User: The target is the UPF0473 protein EROP_13370 from Bacillota, or possibly one domain of it: MLDSNSLYVKDENGEEVKMTILFTFDAPEGAQYVVFQKAGSEDGEIYASRYNDEGELIPIGSDEEWDMVEEVINTFIEDEENAED

The starting binder is this nanobody: DVQLVESGGGLVQAGGSLRLSCAASGYTFSNYTMYWGRQAPGKGREWVSIITVSGSITAYASSVKGRFTISRDNAKNTLYLQMNNLKPEDTALYYCAEVRLRKRGRKFFLSWHWGQGTQVTVSS

Predicted starting complex, target first:
Amino acid sequence: MLDSNSLYVKDENGEEVKMTILFTFDAPEGAQYVVFQKAGSEDGEIYASRYNDEGELIPIGSDEEWDMVEEVINTFIEDEENAED
Amino acid sequence: DVQLVESGGGLVQAGGSLRLSCAASGYTFSNYTMYWGRQAPGKGREWVSIITVSGSITAYASSVKGRFTISRDNAKNTLYLQMNNLKPEDTALYYCAEVRLRKRGRKFFLSWHWGQGTQVTVSS
């Protein structure tokens, strides 16, 4: 279960990088997703991943899954510069 | 420039309630997703709740779900966090943030504008 305020991912060198969890959501079909950002970063790229009941991250595997995740993110984080320029 | 000022913190006994406010000035508050986070002594930042621009969609960290309610009043440029059934574990500095989204291709970039925080202390 993903129940902490942070998580760790491995970089190219196998070293763990601390990430801050921004929020989580469940897709309509029941898959669970976490949105996160590098710890200590205020401005920067955000990431998303599916996770399982053990709290393990599962890569998003298809463009369709990414499009759904992007749509959910846009719903939560609306801006004048929405999904497209 | 956006200025965010939290208020409503204080000392409360376990089982009690507090309502936090986050007053915004500067930009049009109603254009941005808003966020509550907290940081207890010796711990990292923990997300608490997020609310969409219209207020129609909310999400909560599992540790507070069912006890805390996020809301916003866009006419008053104010974000709220109603905290019920407070526990000693909820003791933390609570801060609000405005979240701004930028998209470059398929990558999303966030920038944050944080308030200074208001202390909540829950005694047993």

How does it sit on the target?

Expert: Its CDR2 gathers around the target's Phe76, while framework residue Trp47 rests on the target strand from Ile21 to Phe23. CDR3 pairs its backbone with target Gly44 and Ile46, covers Ile77, and forms salt bridges with an acidic helix. Numbering runs sequentially along each chain, without an antibody scheme. All structures and outcomes here are computed by a prediction model rather than measured, so real binding may differ.

User: What does Arg106Ala do to the binder?

Expert: Predicted affinity falls. Arg106, in CDR3, forms salt bridges with Asp63 and Asp67 on the target's helix. Alanine has neither the charge nor the reach for them, which may be why the model cannot place this variant reliably.

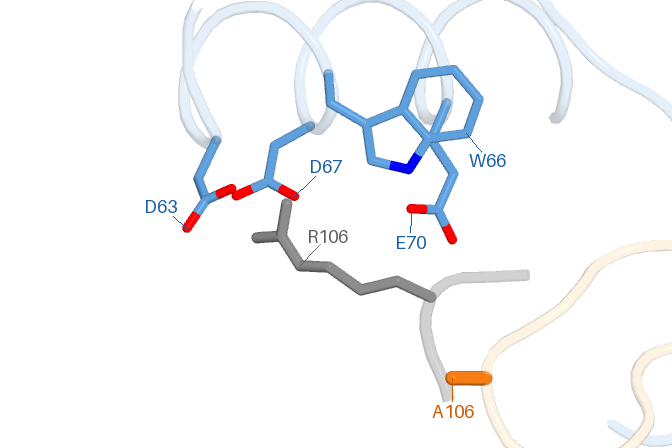
Arg106Ala, with the old side chain in gray, the new one in orange, and target Asp63, Trp66, Asp67 and Glu70 in blue. These views use one predicted model apiece and draw its polar contacts as dashes; the description keeps to bonds found in a majority of the models.

User: And Phe109Thr, in the same loop?

Expert: That swap is expected to hurt. Phe109 lies against the target's Gly44 and Glu45, and with threonine the binding pose becomes uncertain. Glycine leaves the backbone exposed, and a broad ring probably covers it better than a short, branched side chain.

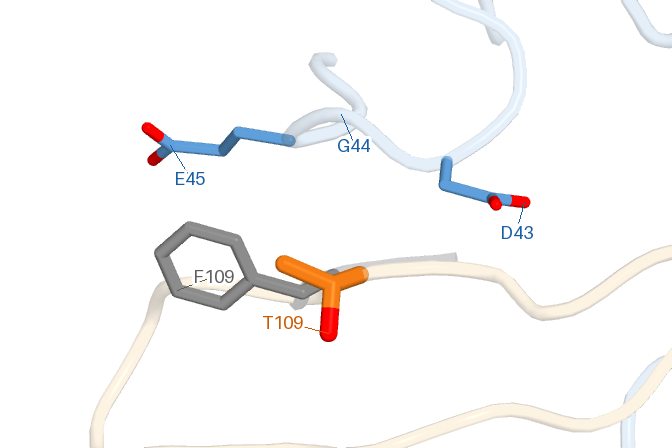
Phe109Thr beside target Asp43, Gly44 and Glu45.

User: What about Phe108Gln?

Expert: This variant is less likely to bind, by the model. Phe108 contacts target Ile46 and Glu70 while its backbone hydrogen-bonds to that of Ile46. Glutamine yields no dependable pose, perhaps because a polar amide is a poor partner for isoleucine.

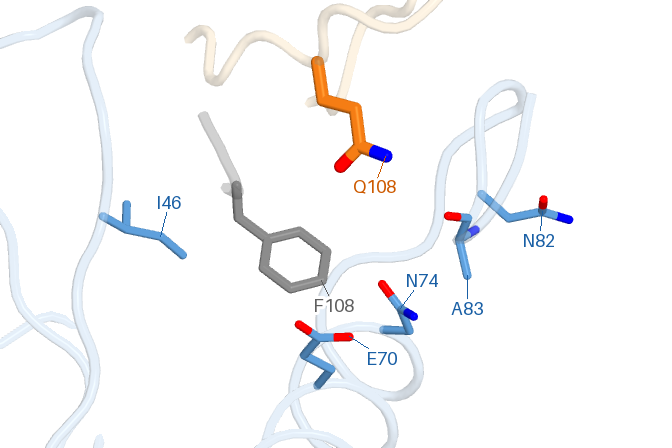
Phe108Gln laid onto the earlier design's pose, near target Ile46, Glu70 and Asn74.

User: How does Arg106Val fare?

Expert: It is predicted to be damaging, and no clear binding arrangement emerges. Valine is bulkier than alanine but equally unable to pair with target Asp63 and Asp67, suggesting that both lack arginine's long, charged side chain.

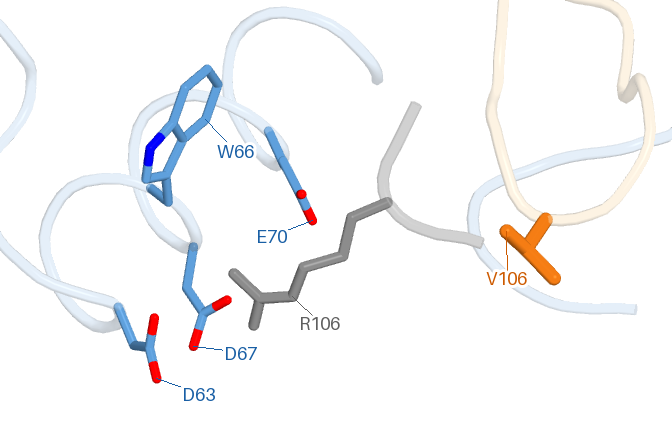
Arg106Val laid onto the earlier design's pose, by target Asp63, Trp66 and Asp67.

User: What if Lys107Arg/Phe109Trp/Trp112Tyr come together?

Expert: Predicted affinity drops. In the starting CDR3, Lys107 and Phe109 lean on the target loop around Glu45. Trp112 touches target Leu22 and hydrogen-bonds to Gln37 and the Glu42 backbone. Each swap keeps its chemical class but changes shape, and with the pose unresolved, none can be blamed individually.

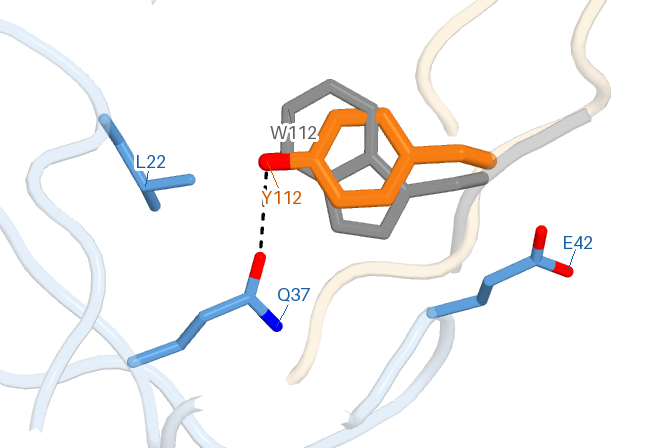
Trp112Tyr with target Leu22, Gln37 and Glu42.

User: And Thr58Val, in CDR2?

Expert: It is predicted to be tolerated, with no gain. Threonine and valine both merely graze the target's Phe76, so the hydroxyl seems to matter little. The starting sequence remains the working design.

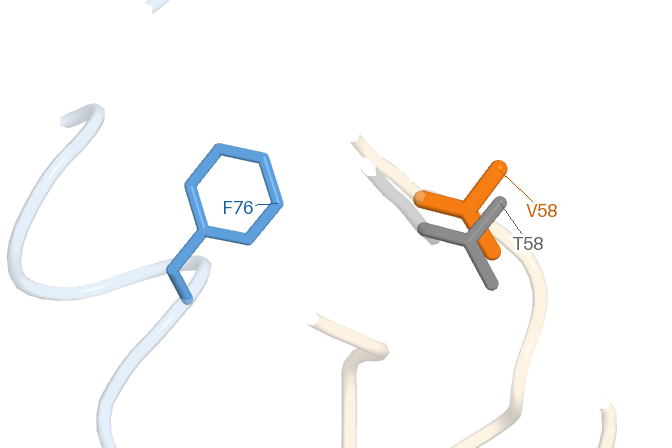
Thr58Val near target Phe76.

User: What happens with Leu101Phe?

Expert: Predicted affinity rises, and this becomes the working design. Leucine at this CDR3 position touches target Ile77, whereas phenylalanine also reaches Ile46 and Phe76, plausibly covering more of that hydrophobic patch. Other contacts shift too: binder Arg102 gains a salt bridge to target Asp43, and binder Phe108 meets target Ile77 as binder Thr33 and Val99 leave it.

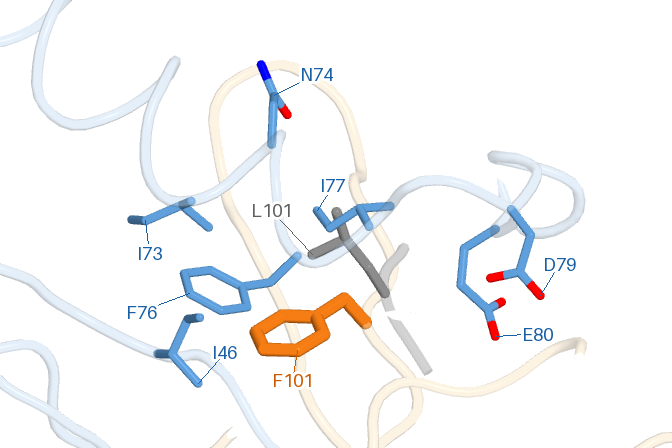
Leu101Phe among target Ile46, Ile73, Phe76 and Ile77.

User: From there, what does Ile50Gly do?

Expert: It is expected to hurt badly. Ile50, in CDR2, spans the target's Phe23 and Phe76. Glycine removes the side chain altogether, probably leaving a gap beside those rings, and the model no longer settles on a pose.

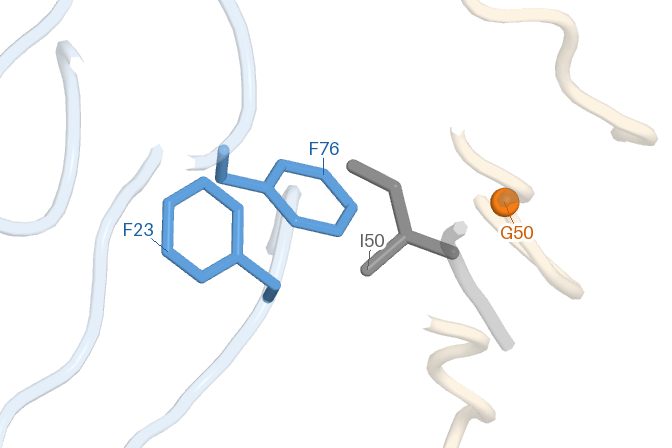
Ile50Gly with target Phe23 and Phe76.

User: How about Ile57Met?

Expert: Predicted affinity holds steady, so the swap is not kept. Either side chain at this CDR2 position rests on target Thr75 and Phe76, and methionine appears to do the same hydrophobic job. Elsewhere, binder Arg102 loses its salt bridge while Trp112 gains a hydrogen bond to the target's Glu42 backbone.

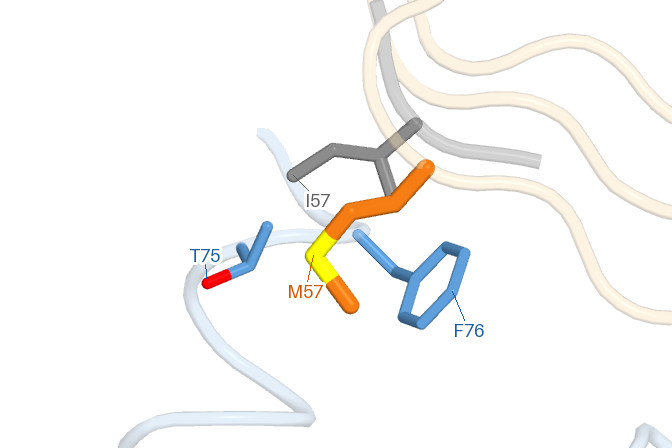
Ile57Met against target Thr75 and Phe76.

User: And Arg102His?

Expert: The variant is about as likely to bind, by the model, and arginine stays. The salt bridge to target Asp43 disappears, and histidine only brushes Ile77. That bridge may be worth little, or new hydrogen bonds from binder Trp112 to target Glu42 and Asp43 may compensate.

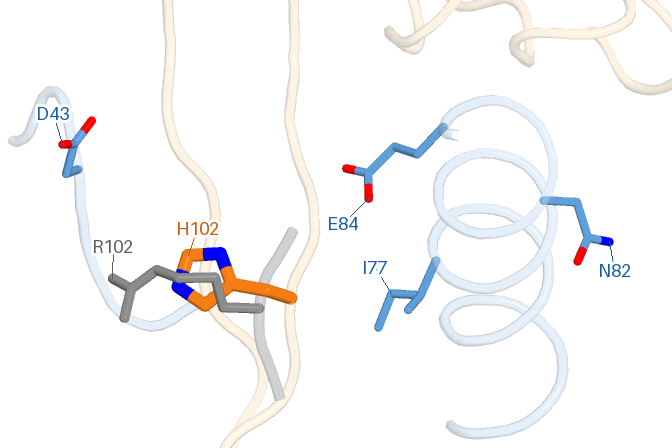
Arg102His near target Asp43, Ile77, Asn82 and Glu84.

User: What comes of Asn31Lys/Val53Ser/Phe101Leu?

Expert: The combination is predicted to be advantageous, and all three swaps enter the working design. In CDR2, Ser53 hydrogen-bonds to target Glu78, which valine hardly reached. In CDR1, Lys31 skims target Glu78 and Asn82, where asparagine had no lasting contact. The restored Leu101 gives up the ring's contacts with target Ile46 and Phe76, lies on Ile73, Asn74 and Ile77, and pairs its backbone with Glu78 and Glu80.

Leucine lacked those backbone bonds in the starting design, so the other swaps may help this acidic stretch settle against the binder. No single swap can take the credit.

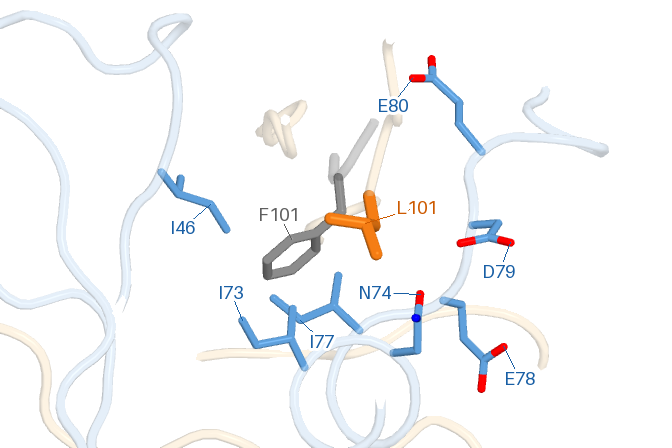
Phe101Leu with target Ile73, Asn74, Ile77, Glu78 and Glu80.

User: What does Thr52Phe do?

Expert: Predicted affinity falls sharply. Thr52, in CDR2, sits against target Phe76, and with phenylalanine the complex has no trustworthy pose. Binder Ile50 and Ile57 already flank that target residue, so there is probably no room for another ring.

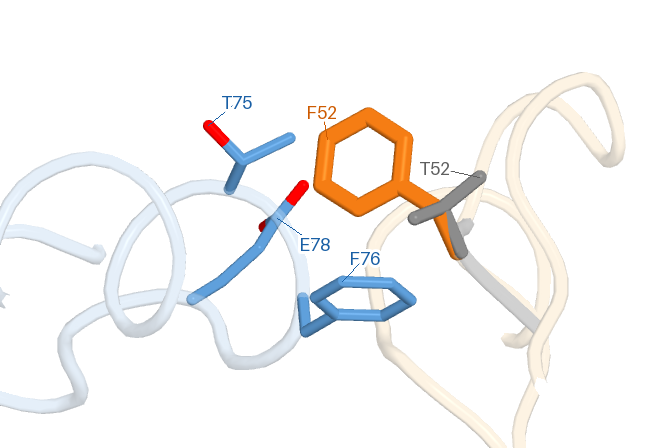
Thr52Phe beside target Thr75, Phe76 and Glu78.

User: And Ile57Met on this working design?

Expert: Again it is expected to make little difference, and isoleucine stays. Methionine keeps the contact with target Phe76 and adds Thr75, while binder Thr33 stops packing against Phe76. The contacts seem to be redistributed without net benefit.

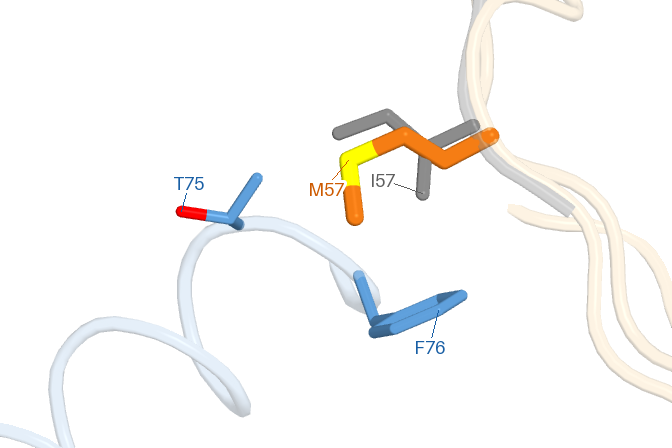
Ile57Met next to target Thr75 and Phe76.

User: How does Phe108Leu fare?

Expert: It is expected to help, and it joins the working design. Leucine keeps the backbone bond to target Ile46 and the contacts with Ile46, Glu70 and Ile73, and adds Trp66. Binder Lys103 also regains a salt bridge to target Glu70. Given the earlier result with glutamine, this site appears to favor a hydrophobic side chain, with leucine fitting the helix better than a rigid ring.

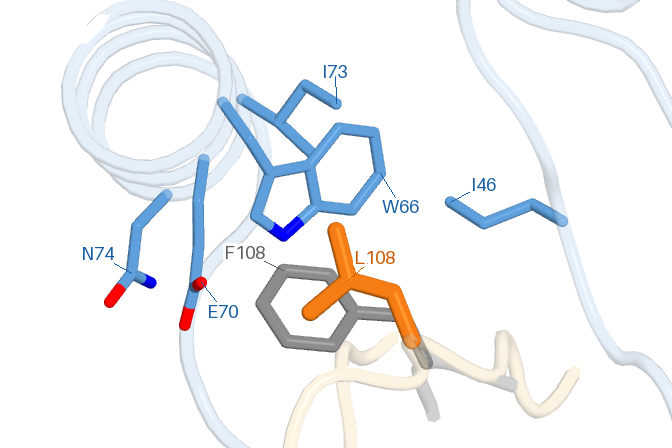
Phe108Leu among target Ile46, Trp66, Glu70 and Ile73.

User: What about the charge reversal Arg104Glu?

Expert: It is predicted to be tolerated, though it is not carried forward. Neither side chain holds a stable contact with the target, which may explain why this CDR3 position accepts either charge. Binder Arg102 loses a salt bridge to target Glu80 at no evident cost.

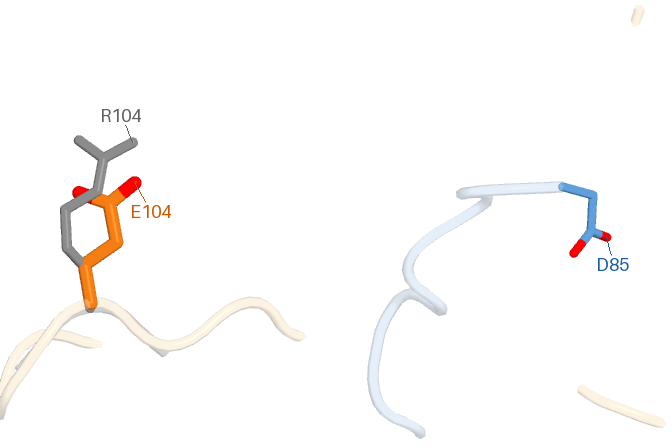
Arg104Glu with target Asp85.

User: And Tyr35Phe/Ile50Trp/Arg106Ile?

Expert: This variant is far less likely to bind, by the model, and its placement is unclear. Phenylalanine lacks the hydroxyl with which Tyr35, in CDR1, bonds to the target's Leu22 backbone. Tryptophan may crowd the space Ile50 fills against target Phe23, Phe76 and Ile77. Isoleucine cannot replace Arg106's salt bridge to target Asp67. Any or all of these could contribute.

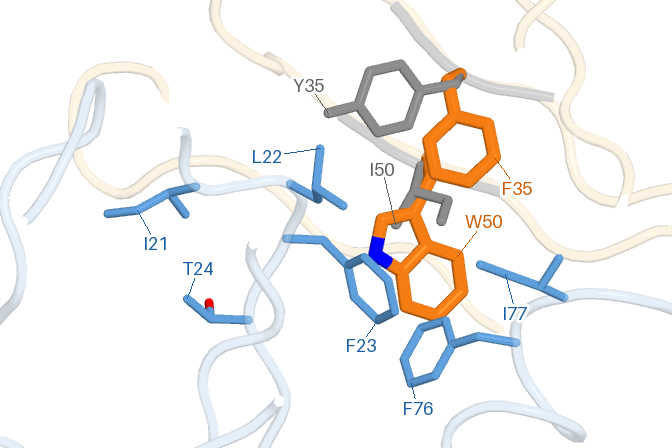
Ile50Trp and Tyr35Phe laid onto the earlier design's pose, with target Leu22, Phe23, Phe76 and Ile77.

User: What does Phe109Tyr do?

Expert: Predicted affinity is essentially unchanged, and phenylalanine stays. Both rings cover target Asp43, Gly44 and Glu45, and the added hydroxyl finds no new partner.

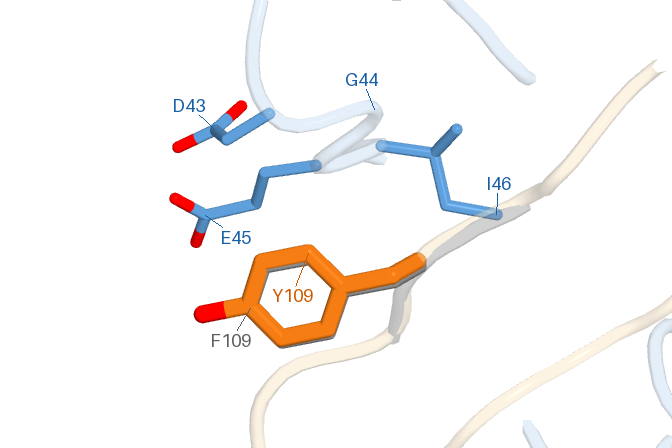
Phe109Tyr along target Asp43, Gly44, Glu45 and Ile46.

User: And Phe109Met?

Expert: That is predicted to be damaging. Methionine still touches target Gly44 and Glu45 but loses Asp43, and added contacts from binder Trp112 do not make up the difference. Alongside threonine and tyrosine, this suggests that a flat aromatic face matters here more than hydrophobicity alone.

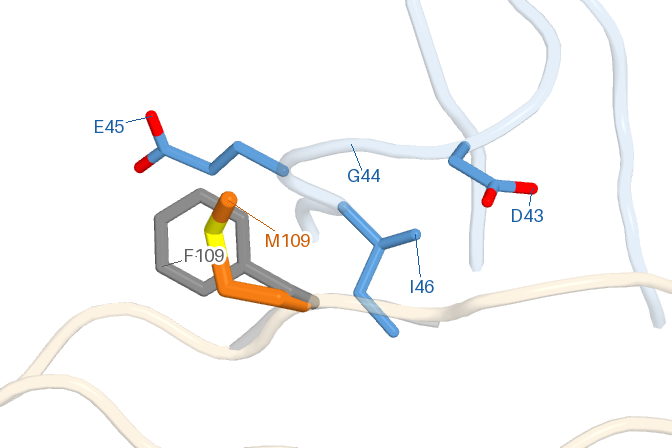
Phe109Met along target Asp43, Gly44, Glu45 and Ile46.

User: How about Tyr35Val?

Expert: It is expected to hurt severely. Tyr35 both presses on target Leu22 and hydrogen-bonds to its backbone, while valine makes no consistent contact. It is probably too short to reach the strand, although the swap cannot separate the value of the ring from that of the hydroxyl.

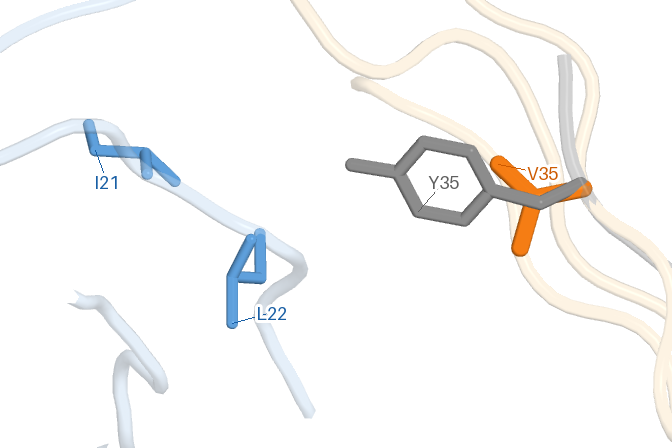
Tyr35Val near target Ile21 and Leu22.

User: Which design comes out best overall?

Expert: The working design carrying Asn31Lys/Val53Ser/Phe108Leu, with position 101 back at leucine. By the model, it is far more likely to bind than the start, and its interface is confidently predicted.

Its sequence is: DVQLVESGGGLVQAGGSLRLSCAASGYTFSKYTMYWGRQAPGKGREWVSIITSSGSITAYASSVKGRFTISRDNAKNTLYLQMNNLKPEDTALYYCAEVRLRKRGRKLFLSWHWGQGTQVTVSS

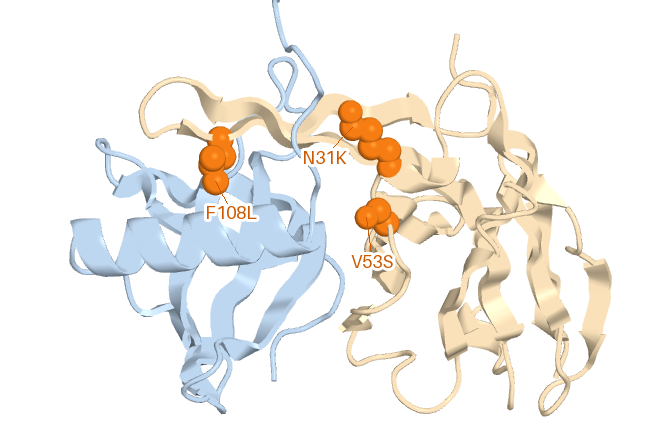
The whole final complex, with the target in pale blue, the binder in pale orange, and the side chains changed by Asn31Lys/Val53Ser/Phe108Leu as orange spheres.

User: So what does this target want from a binder?

Expert: The predictions favor a hydrophobic center built from side chains of well-matched size. Binder Ile50 lies against target Phe23, Phe76 and Ile77, with a compact Thr52 beside it. Leu101 and Leu108 cover the target surface around Ile73, and CDR3 backbone bonds hold the target loops on either side. Aromatic residues are favored at binder position 35, where tyrosine reaches target Leu22, and at 109, where phenylalanine or tyrosine covers target Gly44. Binder Trp47 also lines the target strand, though no variant tests it.

Around that center, the predictions favor partners for the target's acids, most clearly Arg106 for Asp67. In the best design, binder Lys103 also meets target Glu70, Ser53 meets Glu78 and Lys31 meets Glu81, though the evidence for Ser53 and Lys31 comes only in combination. Binder positions 57, 58, 102 and 104 accept the swaps tried without predicted gain.

The predictions argue against stripping down the binder's Tyr35 or Ile50, putting a bulky ring at 52, placing a polar amide at 108, removing the ring at 109, or trading Arg106 for a small, uncharged residue.